How can a small protein grip a helical surface where leucines and aromatic rings lie among charged and polar groups? It has to cover the greasy parts without burying a polar group that has no partner. The target here is a four helix bundle protein from Chryseobacterium. No experiment lies behind what follows: the structures and the effects on binding are all computational predictions.

Target: MRDYKKYDTWKIAHELVKEIYTISENFPKSELFGLASQIRRAAVSIPTNIAEGCGRFTDKEFARFLDISIGSTNETEYLLLLSCDLGFTSKDKIADLNATLNLTRQKLIQLRKKLLNNN

Starting binder: SYKEEVEKKFALVWNEFLEVAGKNFNKLKESEAHKRHVEAYKKASKIIEAAGDDDVKALEEVEKLIKEMKELLEKAKEEAAQ

Each step changes the running best, initially this starting binder, and is compared with it. Residues belong to the binder unless marked as the target's.

Q: What does F17W/H34I do in helices 1 and 3?

A: It is expected to reduce affinity, so the start remains the running best. W17 packs against target Y78 and L82, where F17 only grazed Y78. However, I34 cannot make histidine's hydrogen bond to target Y78 and gives up most of its packing there, which may outweigh the gain.

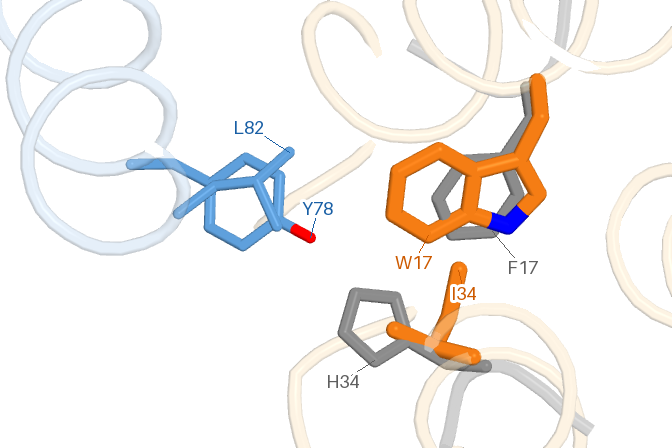
F17W/H34I near target Y78 and L82, with old side chains gray, new ones orange and target residues blue. Only one of the repeated predictions is pictured each time, with dashes for its possible hydrogen bonds; some don't hold up in repeat predictions, and the text doesn't count them.

Q: How does L18M/F25Y, in helices 1 and 2, compare?

A: This pair is expected to enhance affinity and becomes the running best. The longer, more flexible M18 keeps leucine's contacts with target L35 and Q38 and also reaches target G34 and L82. Y25 extends from target Y78 to N74 and E77, while V38 leaves target L82. This step alone cannot divide the credit.

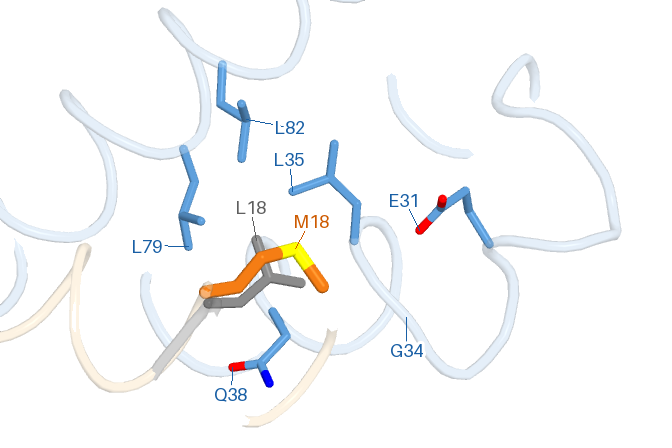
L18M among target G34, L35, Q38, L79 and L82.

Q: What follows from E19R/K23R/Y25W?

A: Affinity is expected to stay about the same, and the changes are not kept. W25 holds target Y78 but trades target N74 and E77 for L81. In helix 1, R23 sits near the like charge of target R41, as K23 did, and R19 adds another potential repulsion there.

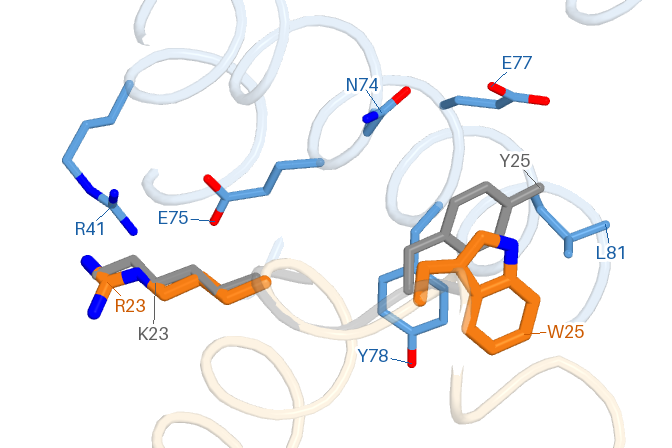
Y25W and K23R with target R41, N74, E77, Y78 and L81.

Q: What about K23N/Y41V?

A: A large reduction in affinity is expected, and the pair is discarded. No reliable binding arrangement emerges, so the new contacts are unknown. Y41, in helix 3, hydrogen-bonded to target E31 and covered target L86. Valine lacks both the reach and the hydroxyl, a plausible cause, though K23N may contribute.

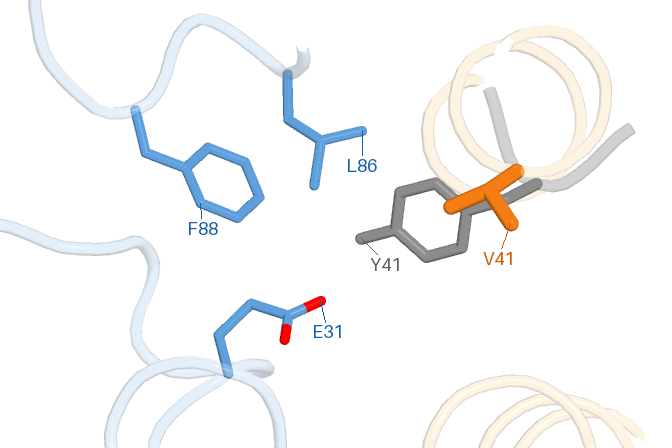
Y41V beside target E31, L86 and F88.

Q: How does M18R fare?

A: It is expected to reduce affinity sharply, so M18 stays. Arginine still packs on target G34, L35 and L82, and forms hydrogen bonds to target Q38 and the G34 backbone. Those bonds probably cannot repay the cost of placing a charge among leucines. N15 also loses a backbone hydrogen bond with target Q38.

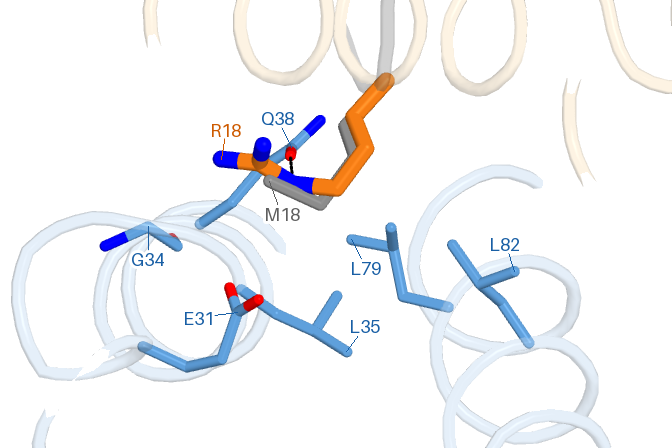
M18R with target G34, L35, Q38 and L82.

Q: What is the effect of L12E/Y25P/H34L?

A: The trio is expected to reduce affinity greatly and is dropped. Position 12, in helix 1, makes no lasting contact either way. P25 retains target N74 but not E77 or Y78, and L34 packs on target Y78 without histidine's hydrogen bond. Either loss could matter.

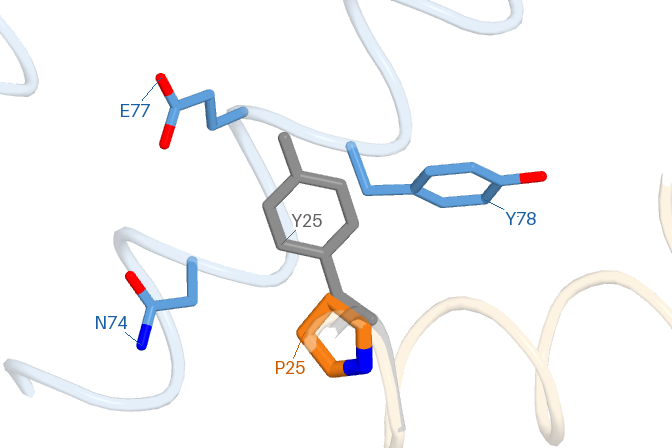
Y25P near target N74, E77 and Y78.

Q: What happens with W14F in helix 1?

A: Phenylalanine is expected to enhance affinity, giving a new running best. It replaces tryptophan's hydrogen bond to target E31 with packing and still covers target L82 and L86. The smaller ring may let its neighbours settle: M18 reaches target L79, H34 reaches target L82, and Y25 hydrogen-bonds to target E77. K23 also moves clear of target R41.

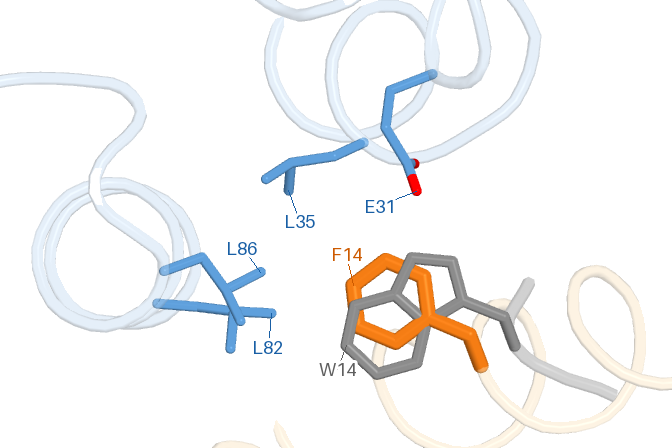
W14F among target E31, L35, L82 and L86.

Q: What does M18L do in this setting?

A: Restoring leucine is expected to reduce affinity substantially, so methionine remains. L18 touches target L35 and Q38 but misses G34, L79 and L82. V38 regains target L82, yet F14 loses its packing on target E31, L82 and L86. Methionine's unbranched length appears to help seat this whole patch.

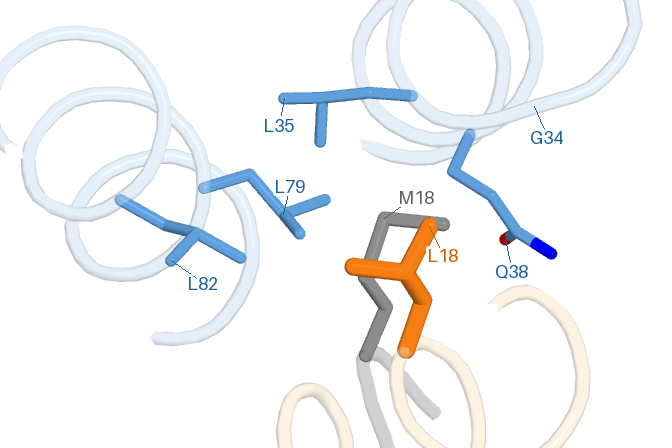
M18L with target G34, L35, Q38, L79 and L82.

Q: How does A21Y, also in helix 1, turn out?

A: It is expected to reduce affinity by a wide margin and is set aside. Both residues pack on target Y78. Although F17 gains target L82, F14 loses target E31, and H34 loses target L82 and a hydrogen bond to target D85. The ring probably crowds a space that suits a methyl group.

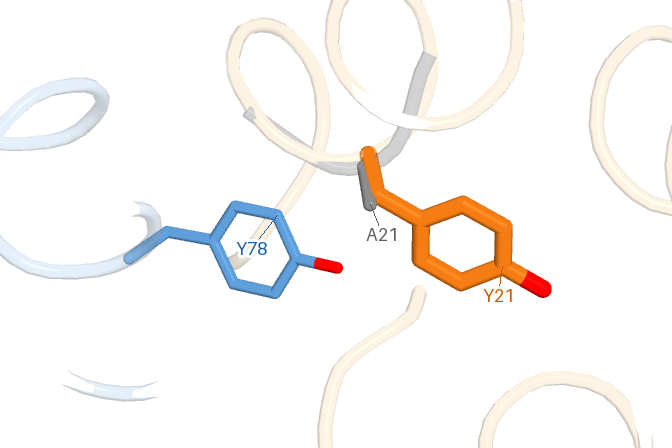
A21Y against target Y78.

Q: What comes of F14L/F17L/Y41D?

A: Expected affinity is greatly reduced, and the running best stands. The complex cannot be modelled with confidence. The changes remove the rings of F14 and Y41 from target L86, and aspartate could repel target E31, with which Y41 hydrogen-bonded. Their separate effects are unknown.

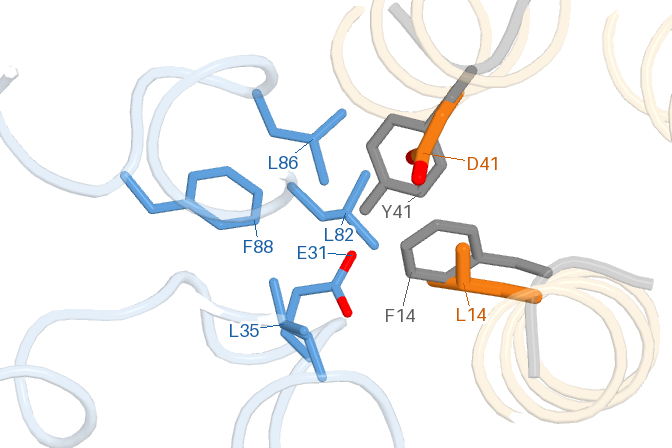
Y41D and F14L near target E31, L82, L86 and F88.

Q: And K29E/H34Y/Y41W?

A: This combination is expected to reduce affinity severely and is not retained. The binder's placement is again uncertain. K29, in helix 2, only brushed target Y78 and L81, whereas H34 hydrogen-bonded to target Y78 and D85, and Y41 to target E31. Larger rings may not fit those positions, but no single change can be blamed.

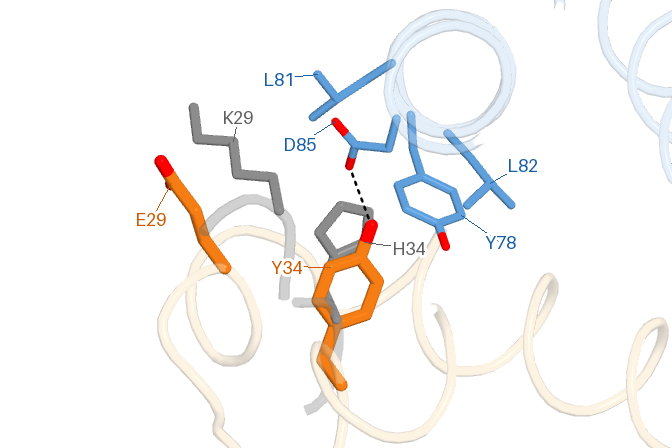
H34Y and K29E with target Y78, L81, L82 and D85.

Q: What does Y25P do alone?

A: A steep reduction in affinity is expected, leaving Y25 in place. Proline packs on target N74 and Y78 but forfeits both packing and a hydrogen bond with target E77, which may account for the cost in this background.

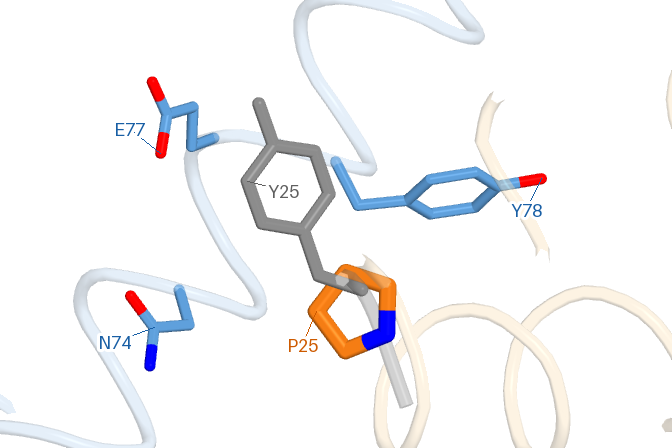
Y25P beside target N74, E77 and Y78.

Q: How about K42N in helix 3?

A: Asparagine is expected to reduce affinity heavily, so lysine stays. K42 packs on target L86 and hydrogen-bonds to the backbone of target D85. N42 scarcely meets either, apparently being too short.

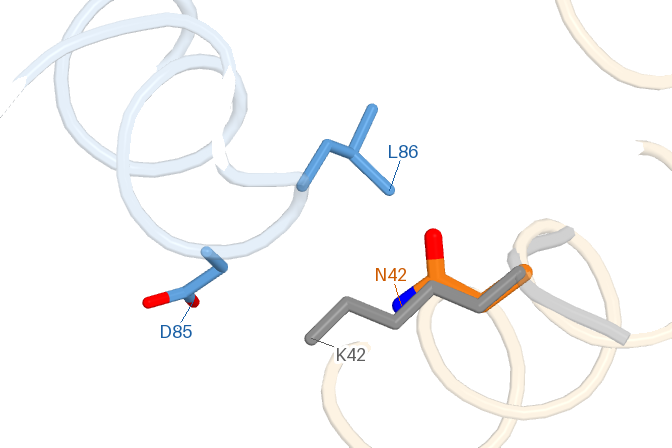
K42N near target D85 and L86.

Q: What results from K23A/Y25P/E30N?

A: Together these are expected to enhance affinity, and all are carried forward. P25 packs on target N74 and Y78, just as it did alone, and K29 now packs on target Y78. Neither position 23 nor loop position 30 makes steady contact before or after. The contacts do not explain the reversal. An effect on the binder's shape or charge is possible, but the credit belongs to the combination.

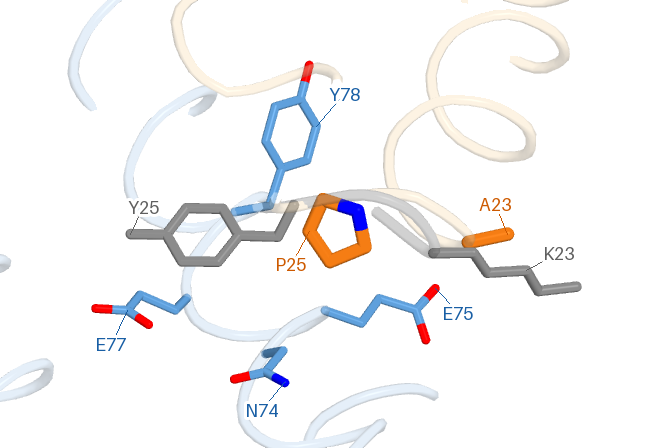
Y25P and K23A with target N74, E75, E77 and Y78.

Q: What does K29H/Y41H bring?

A: It is expected to reduce affinity markedly and is discarded. H29 packs on target L81 instead of Y78. H41 preserves the hydrogen bond to target E31 and packing on L86, but misses target F88. The binder shifts: A11 meets target F33, F14 moves from target E31 and L86 toward G34 and L35, and M18 leaves target G34. Keeping that hydrogen bond seems insufficient to hold the arrangement.

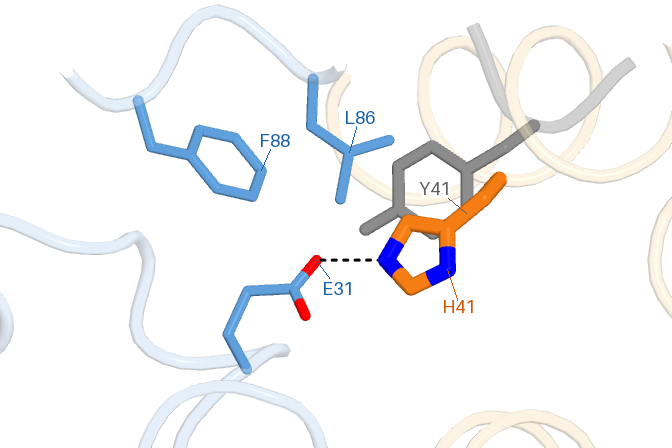
Y41H near target E31, L86 and F88.

Q: How does M18L/E19D/L28A compare?

A: Affinity is expected to be much reduced, so the running best is unchanged. D19 gains a hydrogen bond to target Q38, A28 in helix 2 packs on target Y78, and K29 reaches target L81. But L18, F14 and H34 all lose target L82, L18 misses target G34, and H34 loses its bond to target D85. The earlier single change makes M18L a likely contributor.

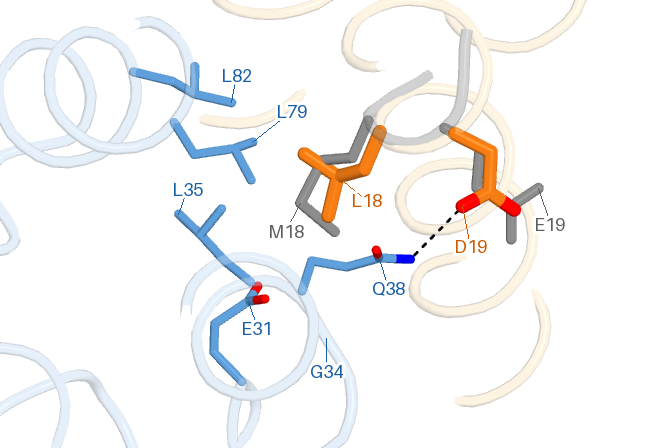
M18L and E19D with target G34, L35, Q38 and L82.

Q: What happens with N15F/E19S/A21D in helix 1?

A: These changes are expected to reduce affinity drastically and are not kept. No trustworthy arrangement is found. N15 only skimmed target F33 and G34, and E19 target Q38, while A21 packed on target Y78. A charge pressed against that ring could be costly, as could new bulk at 15.

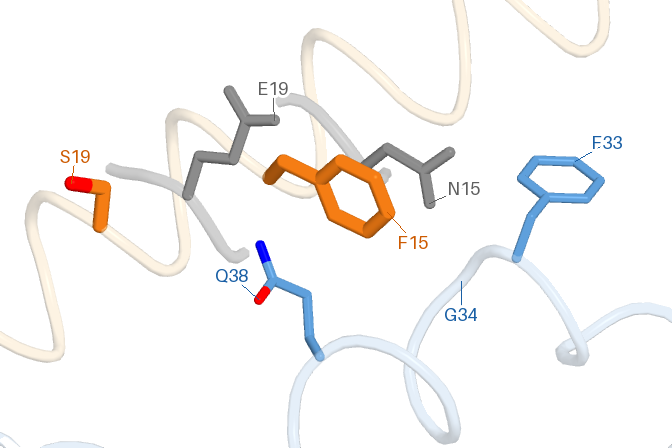
N15F and E19S near target F33, G34 and Q38.

The best design overall carries W14F/L18M/K23A/F25P/E30N. It is expected to bind far more strongly than the start, and its interface is predicted with confidence.

Final binder: SYKEEVEKKFALVFNEFMEVAGANPNKLKNSEAHKRHVEAYKKASKIIEAAGDDDVKALEEVEKLIKEMKELLEKAKEEAAQ

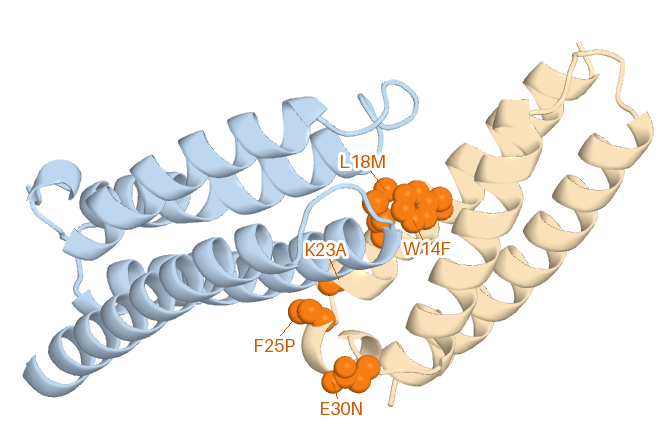
The final complex, with the target pale blue, the binder pale orange and side chains that differ from the start as orange spheres.

For this target, the predictions favor well-fitted nonpolar side chains over target L35, L82 and L86: phenylalanine rather than tryptophan at binder position 14, and methionine rather than leucine or arginine at 18. They favor a small residue at 21 against target Y78, and a long lysine at 42 that reaches target L86 and the D85 backbone.

H34, at target Y78, L82 and D85, and Y41, at target E31, L86 and F88, combine ring packing with hydrogen bonds. Both look worth keeping, although they were replaced only alongside other changes. Proline at 25 is favored only in company with A23 and N30. The predictions argue against charge among the leucines, bulk at 21, a short side chain at 42, and new hydrogen bonds gained at the expense of a good fit.